The target is a transcriptional regulator of the Lrp/AsnC family from Thermoprotei, represented by a chain that may be just one of its domains. Its site is a largely helical, highly charged surface, with acidic and basic side chains surrounding a few nonpolar ones. The binder is an antibody Fv.

Target sequence: MSKLVESYILILVETGKEYEVAEEIKRIKGVEDVLITYGIYDIVVKVETESLEKLNEIVTRIRRIPGVRQTTTLVGVGV

Starting design: VH: EVQLVESGGGLVKPGGSLKLSCAASGFTFNLVAMSWVRQTPEKRLEWVAMILADGSETYYPDSVKGRFTISRDNAKNTLYLQMSSLRSEDTAMYYCARTFFTVGADYWGQGTLVTVSA VL: DIQMTQSPASQSASLGESVTITCLASQTVDLELAWYQQKPGKSPQLLIYAADELADGVPSRFSGSGSGTKFSFKISSLQAEDFVSYYCQQYLETPWTFGGGTKLEIK

Computed backbone of the complex, before any changes:
């Protein structure tokens, strides 16, 4: 078994789309937590995946949700 | 528990109109995109309409575009399909489904039958 | 529109055997591919989404694989209740489209 990759995905959405986008994201396997936030980003997603390839698949699927404007991925190292 | 209950099906002549309803319960309706999917007598499944959770966008295949209108009333937890200019090929069981761009259609109602016949 | 070609249209098998159903997409659907089961007189039920993820409560004898344009659905150790119809569906691009279905019949 390869070691799990922990990541955070920082998301900007169209105004008013935060909760419906979060509902979509919660259904993706590998998503551990979804937090709607105040500040620069609208949603922060904690992800655990078995590889960087699986992480990229999740990011791509999030970007396709109507209302998602931008994603930024922070990949964990040294855990 | 999620429940989706369709109603409003029946027999209608070609060129006629019919409005279907779907009563939803057991989930936060206004946060979920909804769809209508039909199944023909030959058992083929066809997606015929989708509406975003807030009603801001709708999507249709060319086969029904301009004839079918999906709508929702989030205060009543109800989804609608207004069908007009009906044709014999629109004969089908019509299902209400909740749909996600990340999953597809994770829950379906039991359907309501629409028969278009002279 | 993305066309989904599902094969075979029908399949006979015995209890305890394994079967594989295939869907071909006319263009890539990446991983946005679902499989549904439909029992006679009932609505479809989601079994698999994202090509290979089991929906909640779905027995592990069901599995999916593939990406892009070619997808497979497999049932291992067939049970009596599995002899029903199955459909694939892409949900990458509207209009969402279904395969033609596969009816699984007991020998």
């Amino acid at each position: 078994m390869s070691k799990l990759v922990e990541s955070y995905i920082l998301i900007l959405v169209e105004t008013g789309k935060e909760y419906e986008v979060a509902e979509e994201i919660k259904r993706i396997k590998g998503v551990e937590d979804v937090l709607i936030t105040y500040g620069i980003y609208d949603i922060v997603v904690k992800v655990e995946t078995e590889s960087l390839e699986k992480l990229n698949e999740i990011v791509t699927r999030i970007r396709r949700i109507p209302g998602v404007r931008q994603t930024t991925t922070l990949v964990g190292v040294g855990v | 528990e999620v429940q989706l209950v369709e109603s409003g099906g029946g027999l209608v002549k070609p060129g006629g109109s019919l409005k279907l309803s779907c009563a939803a319960s057991g989930f936060t309706f206004n946060l979920v995109a909804m769809s209508w999917v039909r199944q023909t007598p030959e058992k083929r499944l066809e997606w015929v309409a989708m509406i975003l959770a807030d009603g801001s966008e709708t999507y249709y295949p060319d086969s029904v575009k301009g004839r079918f209108t999906i709508s929702r009333d989030n205060a009543k937890n109800t989804l609608y399909l207004q069908m007009s200019s009906l044709r014999s090929e629109d004969t089908a069981m019509y299902y209400c489904a909740r749909t996600f761009f990340t999953v597809g259609a994770d829950y379906w109602g039991q359907g309501t039958l629409v028969t278009v016949s002279a | 529109d993305i066309q989904m070609t599902q094969s075979p249209a029908s399949q006979s098998a015995s209890l305890g055997e394994s079967v594989t159903i295939t869907c071909l997409a006319s263009q890539t659907v990446d991983l946005e591919l679902a499989w549904y089961q439909q029992k006679p007189g009932k609505s479809p039920q989601l079994l698999i989404y994202a090509a290979d993820e089991l929906a909640d409560g779905v027995p592990s004898r069901f599995s999916g694989s593939g990406s892009g344009t070619k997808f497979s659905f497999k049932i291992s150790s067939l049970q009596a209740e599995d002899f029903v119809s199955y459909y694939c569906q892409q949900y990458l691009e509207t209009p969402w489209t279904f395969g033609g279905g596969t009816k699984l019949e007991i020998k």

Binder residues carry the prefix H: or L: for the heavy or light chain, target residues carry none, and numbering is sequential along each chain. Every structure and binding verdict here comes from computation, not experiment.

The starting design serves as the working design, and the first mutant combines H:Ala53 to Gly with H:Glu57 to Arg in CDR-H2. The alanine rests against Glu20, while the glutamate has no lasting contact. The pair is expected to raise affinity, and both substitutions enter the working design. H:Gly53 makes a backbone hydrogen bond to Glu20, and H:Arg57 forms a salt bridge with Glu14. Losing a methyl may let the loop approach, and the charge reversal suits an acidic neighbor, but their contributions cannot be separated.

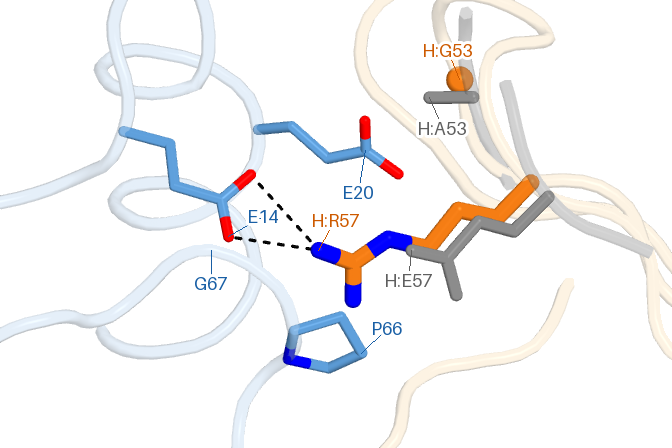
H:Glu57 to Arg and H:Ala53 to Gly with Glu14, Glu20 and Pro66, showing old side chains in gray, new ones in orange and target residues in blue. Here and below, any dashes link polar atoms that lie close in one sampled model; the description keeps to bonds found in a majority of the models.

H:Val32 to Ile in CDR-H1 comes with H:Ser56 to Asp in CDR-H2. The valine grazes Glu20, and the serine hydrogen-bonds to Lys17. The modelled complex is about as tight as that of the working design, which stands. The isoleucine reaches Glu23 and the aspartate pairs with Lys17, perhaps merely exchanging one adequate polar contact for another.

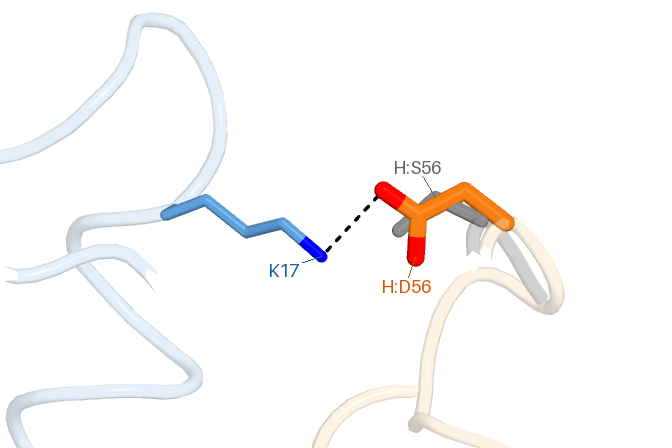
H:Ser56 to Asp beside Lys17.

H:Phe100 to Leu and H:Thr102 to Phe both alter CDR-H3. The phenylalanine lies against Glu24 and Arg27. The threonine hydrogen-bonds to Glu24 through side chain and backbone, adds a backbone bond to Arg61, and nestles against Ile28 and Ile65. Carrying both substitutions, the binder is predicted to bind far worse. It cannot be placed reliably on the target; crowding at the threonine's position and loss of the original ring are both plausible causes.

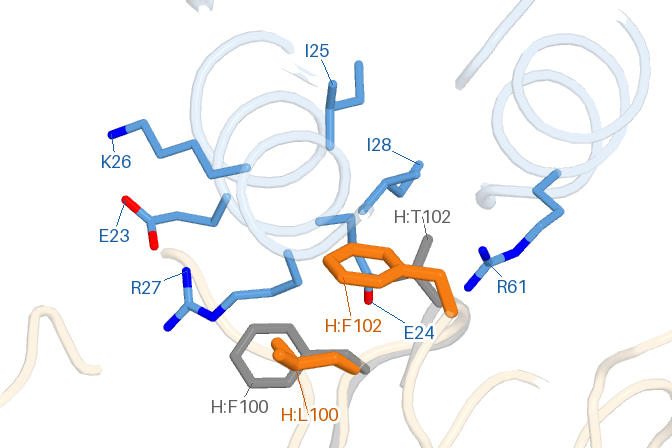
H:Thr102 to Phe and H:Phe100 to Leu, overlaid on the earlier pose near Glu24, Arg27, Ile28 and Arg61.

H:Gly53 to Arg replaces the residue whose backbone bonds to Glu20, while L:Asp30 to Leu, in CDR-L1, replaces a salt-bridge partner of Arg64. Together they are expected to lower affinity sharply. The arginine pairs with Glu20 and bonds to the Gly16 backbone, the leucine leans on Arg64, and L:Tyr49 gains a bond to the Arg27 backbone. These contacts apparently fail to repay the loss of the glycine's close fit, the aspartate's charge, or both.

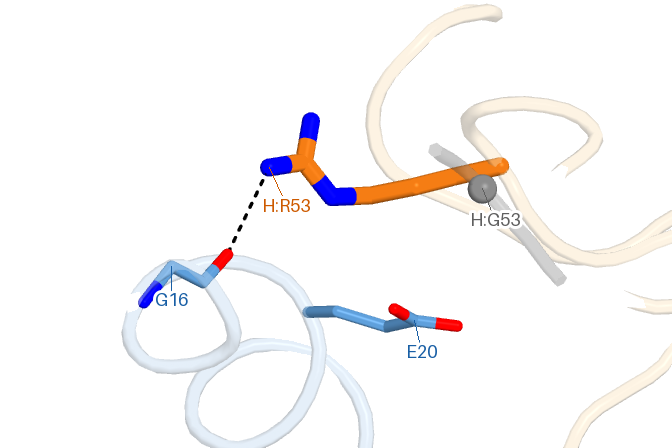
H:Gly53 to Arg with Gly16 and Glu20.

H:Leu31 to Phe changes a CDR-H1 contact with Tyr19 and Glu23, and H:Thr102 to Ile changes the hydrogen-bonding partner of Glu24. The computed complex is much weaker than the working design's, with no dependable binding geometry. Isoleucine keeps threonine's branching but lacks its hydroxyl, a likely liability, although this pair does not isolate it.

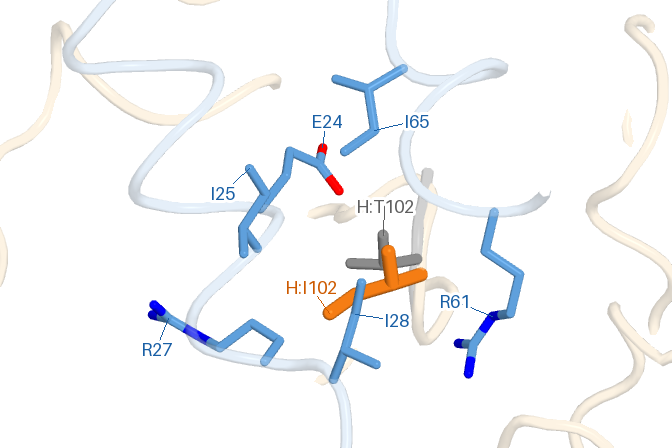
H:Thr102 to Ile, superimposed on the earlier pose among Glu24, Ile28, Arg61 and Ile65.

L:Leu92 to Phe enlarges a CDR-L3 residue that lies against Arg64. With this substitution, the binder is predicted to bind like the working design, which is retained. The phenylalanine keeps the contact and adds a backbone hydrogen bond to Arg64, but L:Asp30 loses its salt bridge to that arginine. Gain and loss may cancel.

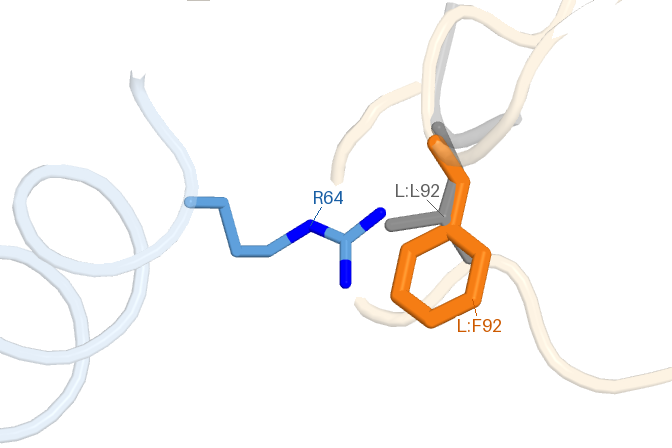
L:Leu92 to Phe beside Arg64.

H:Thr102 to Ser removes a methyl from the residue set among Glu24, Ile28, Arg61 and Ile65. It is expected to leave affinity intact, and the working design keeps threonine. Serine preserves the hydrogen bonds to Glu24 and touches Ile28 and Arg61, though the Ile65 contact and the backbone bond to Arg61 lapse. The hydroxyl therefore seems more important than the methyl.

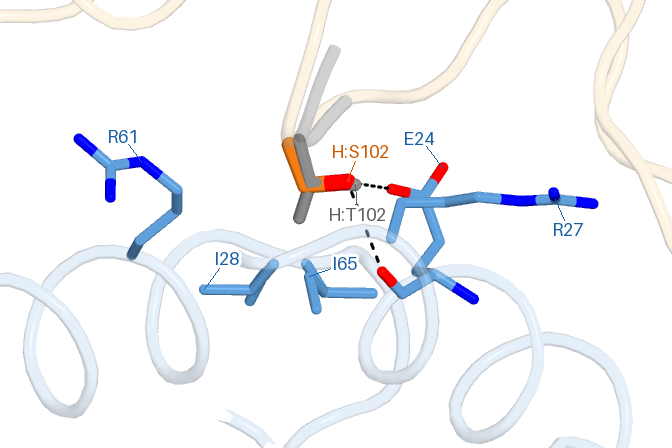
H:Thr102 to Ser with Glu24, Ile28, Arg61 and Ile65.

H:Thr102 to Val exchanges the hydroxyl facing Glu24 for a methyl, and L:Asp30 to Gly removes the carboxylate paired with Arg64. The complex is predicted to be far less tight, and its arrangement becomes uncertain. Valine is nearly threonine's size, so missing polar contacts are a likelier cause than crowding, though either substitution could contribute.

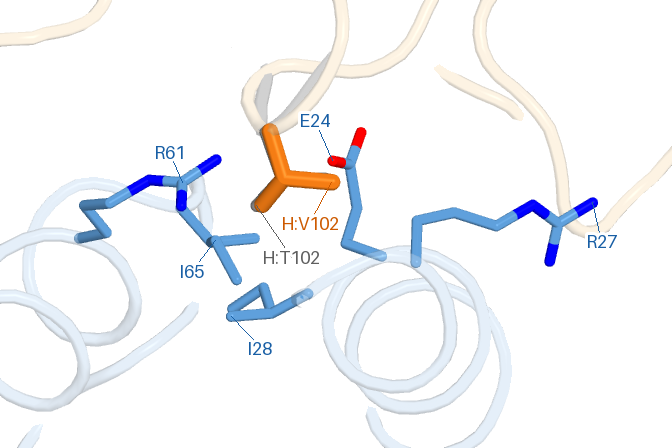
H:Thr102 to Val, laid over the earlier pose near Glu24, Ile28 and Arg61.

H:Leu52 to Pro alters a CDR-H2 residue that touches Pro66. Carrying it, the binder performs in the model much like the working design, which is unchanged. The proline leaves Pro66 and only brushes Glu20. Elsewhere, L:Tyr49 bonds to the Arg27 backbone and L:Glu32 loses its close packing with Arg61. The leucine's contact appears dispensable.

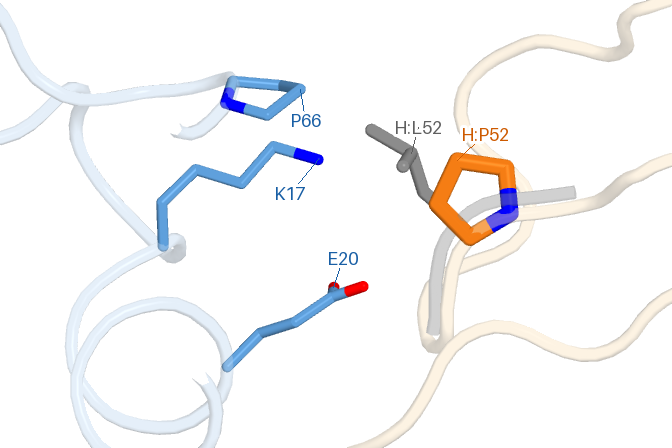
H:Leu52 to Pro with Lys17, Glu20 and Pro66.

H:Ser56 to Asp, at the hydrogen bond to Lys17, is now paired with H:Thr102 to Phe, at the bonds to Glu24. The combination is expected to reduce affinity greatly, and no trustworthy complex emerges. Since the aspartate is tolerated in an earlier mutant, suspicion falls on the bulky, nonpolar ring.

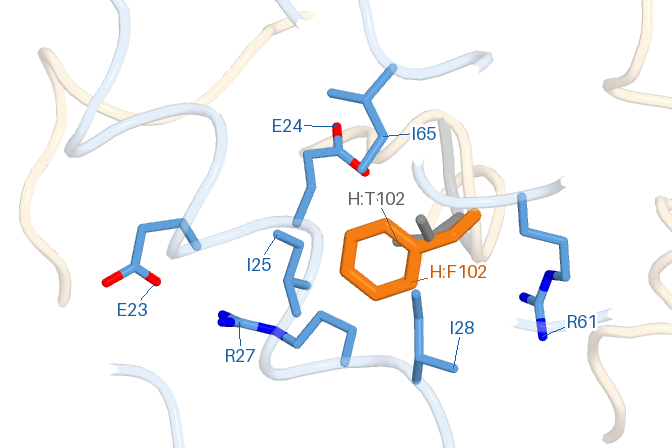
H:Thr102 to Phe, overlaid on the earlier pose with Glu24, Ile28, Arg61 and Ile65.

H:Thr102 to Lys puts a long, positive side chain in place of the hydroxyl bonded to Glu24. This complex is computed to be much less tight than the working design's. Lysine keeps a backbone bond to Glu24 and touches Ile28 and Ile65, but forms no salt bridge and brings its charge close to Arg61. L:Leu31 loses contact with Glu57, and L:Glu32 its packing against Arg61. Repulsion and excess length probably compound the loss of the hydroxyl.

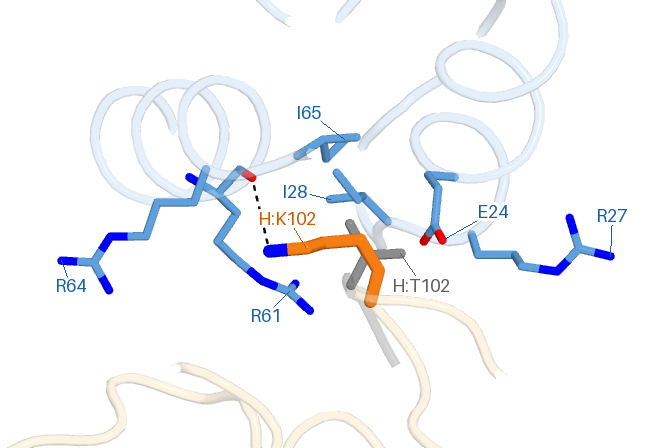
H:Thr102 to Lys among Glu24, Ile28, Arg61 and Ile65.

H:Leu52 to Thr makes the residue touching Pro66 smaller and more polar. With it, the binder is predicted to bind better, and the mutant becomes the working design. Threonine only skims Glu20, while H:Arg57 now settles against Pro66. The benefit may be indirect, since proline also vacates this contact but brings neither the arginine's packing nor a gain.

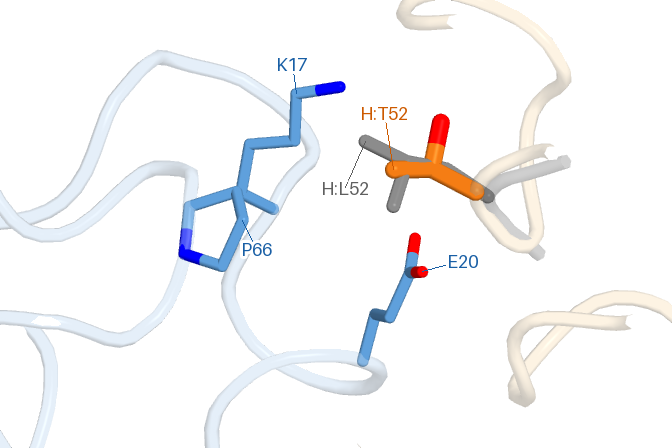
H:Leu52 to Thr near Lys17, Glu20 and Pro66.

H:Gly53 to Tyr and H:Thr102 to Trp introduce aromatic rings at positions that hydrogen-bond to Glu20 and Glu24, respectively. They are expected to lower affinity steeply. The model finds no convincing placement for the binder, and either ring could be too large for its position.

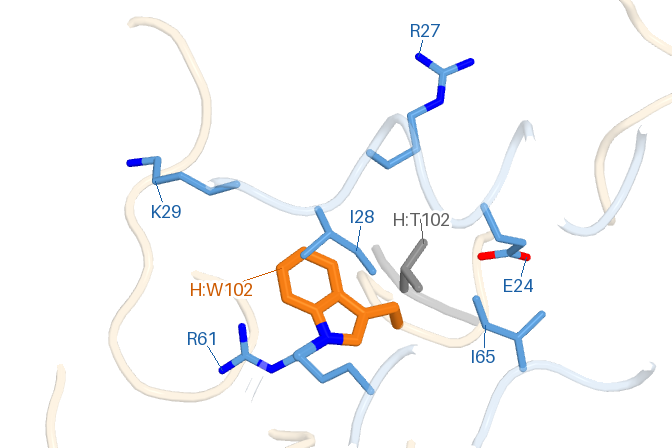
H:Thr102 to Trp with Glu24, Arg27, Ile28 and Arg61.

H:Asp54 to Asn neutralizes a CDR-H2 residue that pairs with Lys17 and makes a backbone bond to Glu20, despite lying near that like charge. L:Leu31 to Asn changes a CDR-L1 contact with Glu57. The predicted complex is far weaker, and its geometry is unresolved. Any relief of repulsion seems outweighed by losing the salt bridge, the leucine's packing, or both.

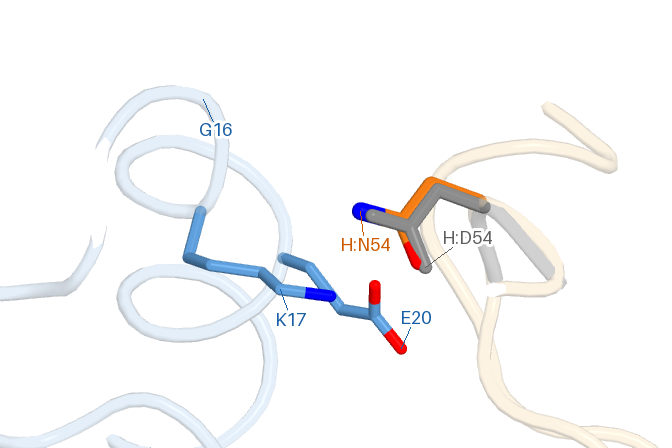
H:Asp54 to Asn, superimposed on the earlier pose beside Gly16, Lys17 and Glu20.

H:Arg57 to Lys alters the partner of Glu14 and Pro66, and L:Leu92 to Tyr alters a neighbor of Arg64. Carrying both, the binder is predicted to match the working design, which stays in place. Lysine holds no persistent contact, while tyrosine, like phenylalanine, gains a backbone bond to Arg64 as the L:Asp30 salt bridge disappears. The contacts do not explain why losing those of H:Arg57 costs so little.

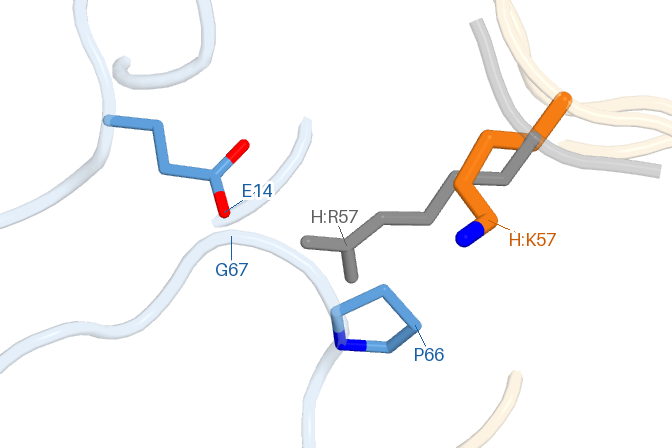
H:Arg57 to Lys with Glu14, Pro66 and Gly67.

H:Leu31 to Phe, at Tyr19 and Glu23, is combined with L:Tyr49 to Ser, at a framework position that scarcely reaches Arg27. The pair is expected to raise affinity, and both substitutions join the working design. The phenylalanine keeps the leucine's partners, and the serine makes no lasting contact. H:Phe100 gains Glu23, while L:Glu53 leaves its salt bridge with Lys29 to replace L:Glu32 as the partner of Arg61. A broader aromatic face or room freed by the tyrosine could be responsible. The result also points to isoleucine as the problem in the earlier H:Phe31 mutant.

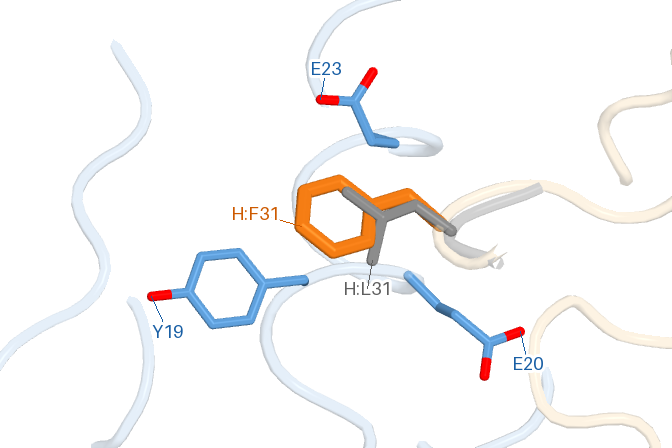
H:Leu31 to Phe with Tyr19, Glu20 and Glu23.

H:Arg57 to Ser shortens the residue reaching Glu14 and Pro66, and H:Phe101 to Asn replaces a CDR-H3 ring lying against Glu24 and Pro66. The modelled complex is less tight than the working design's. Serine has no stable contact; asparagine keeps the backbone bond to Glu24, adds a side-chain bond and still touches Pro66. Because the arginine's contacts are lost harmlessly in the lysine mutant, the missing ring is the likelier cause, though the missing charge may also matter.

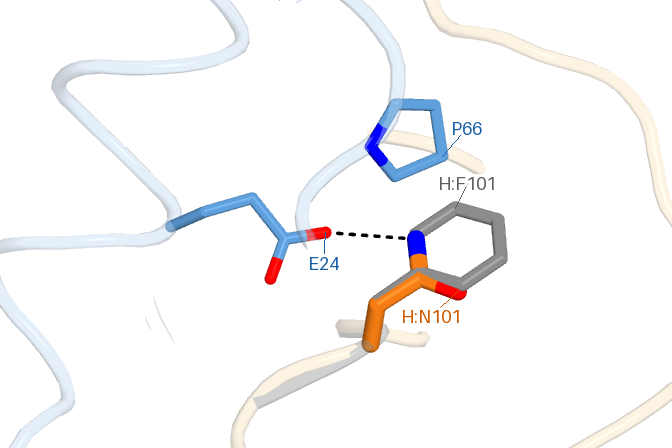
H:Phe101 to Asn with Glu24 and Pro66.

H:Thr102 to Tyr changes the partner of Glu24, and L:Leu54 to Trp changes a CDR-L2 residue with no regular target contact. With both, the binder is predicted to bind far worse. Tryptophan remains unengaged. Tyrosine keeps the backbone bonds and touches Arg27 and Ile28, but its side chain bonds to Arg61 instead of Glu24. H:Phe100 loses Glu23, and the Arg61 salt bridge reverts from L:Glu53 to L:Glu32. A hydroxyl at the far end of a ring seems unable to stand in for threonine's.

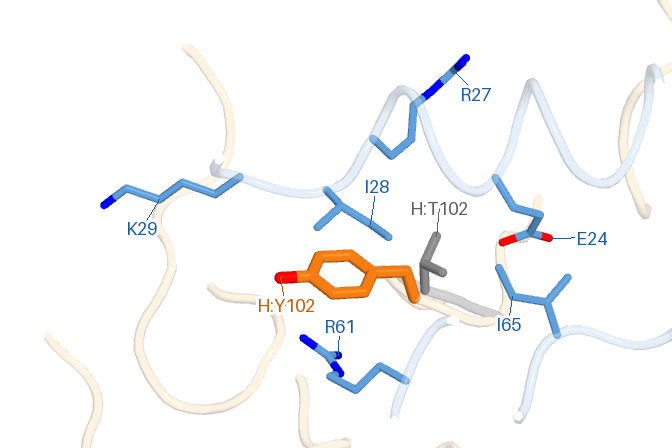
H:Thr102 to Tyr among Glu24, Arg27, Ile28 and Arg61.

The best design overall carries H:Leu31 to Phe, H:Leu52 to Thr, H:Ala53 to Gly, H:Glu57 to Arg and L:Tyr49 to Ser. Its interface is modelled with confidence, and it is predicted to bind far better than the starting design.

Final design: VH: EVQLVESGGGLVKPGGSLKLSCAASGFTFNFVAMSWVRQTPEKRLEWVAMITGDGSRTYYPDSVKGRFTISRDNAKNTLYLQMSSLRSEDTAMYYCARTFFTVGADYWGQGTLVTVSA VL: DIQMTQSPASQSASLGESVTITCLASQTVDLELAWYQQKPGKSPQLLISAADELADGVPSRFSGSGSGTKFSFKISSLQAEDFVSYYCQQYLETPWTFGGGTKLEIK

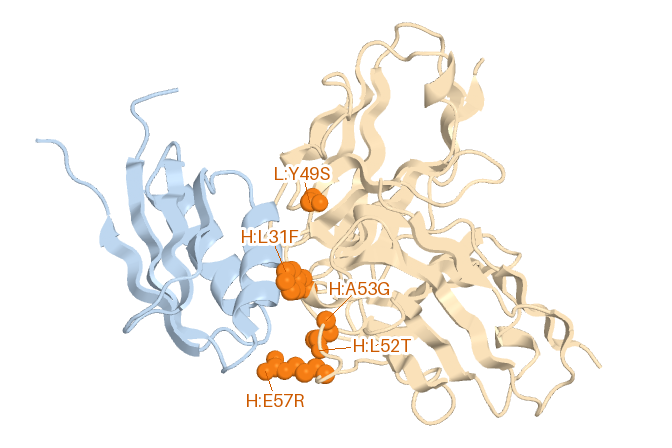
The whole final complex, with the target in pale blue, the binder in pale orange and side chains that differ from the start as orange spheres.

The predictions favor, above all, a small hydroxyl-bearing residue in CDR-H3, H:Thr102 or serine, bonded to Glu24 beside Ile28. Every mutant with a nonpolar, aromatic or positive side chain there fares far worse, although only lysine is tried alone. Around this anchor they favor aromatic packing, with H:Phe100 against Glu23, Glu24 and Arg27, H:Phe101 against Glu24 and Pro66, and H:Phe31 against Tyr19 and Glu23, though each rests on paired substitutions.

In CDR-H2, the preferred arrangement has compact H:Thr52 and H:Gly53 near Glu20, acidic H:Asp54 facing Lys17 and a basic residue such as H:Arg57 toward Glu14. The light chain supplies carboxylates for Arg61 and Arg64 and L:Leu31 for contact with Glu57, while the place of L:Leu92 also accepts an aromatic ring. The changes to avoid are those that crowd H:Gly53 or H:Thr102, remove the small hydroxyl facing Glu24, or bring positive charge close to Arg61.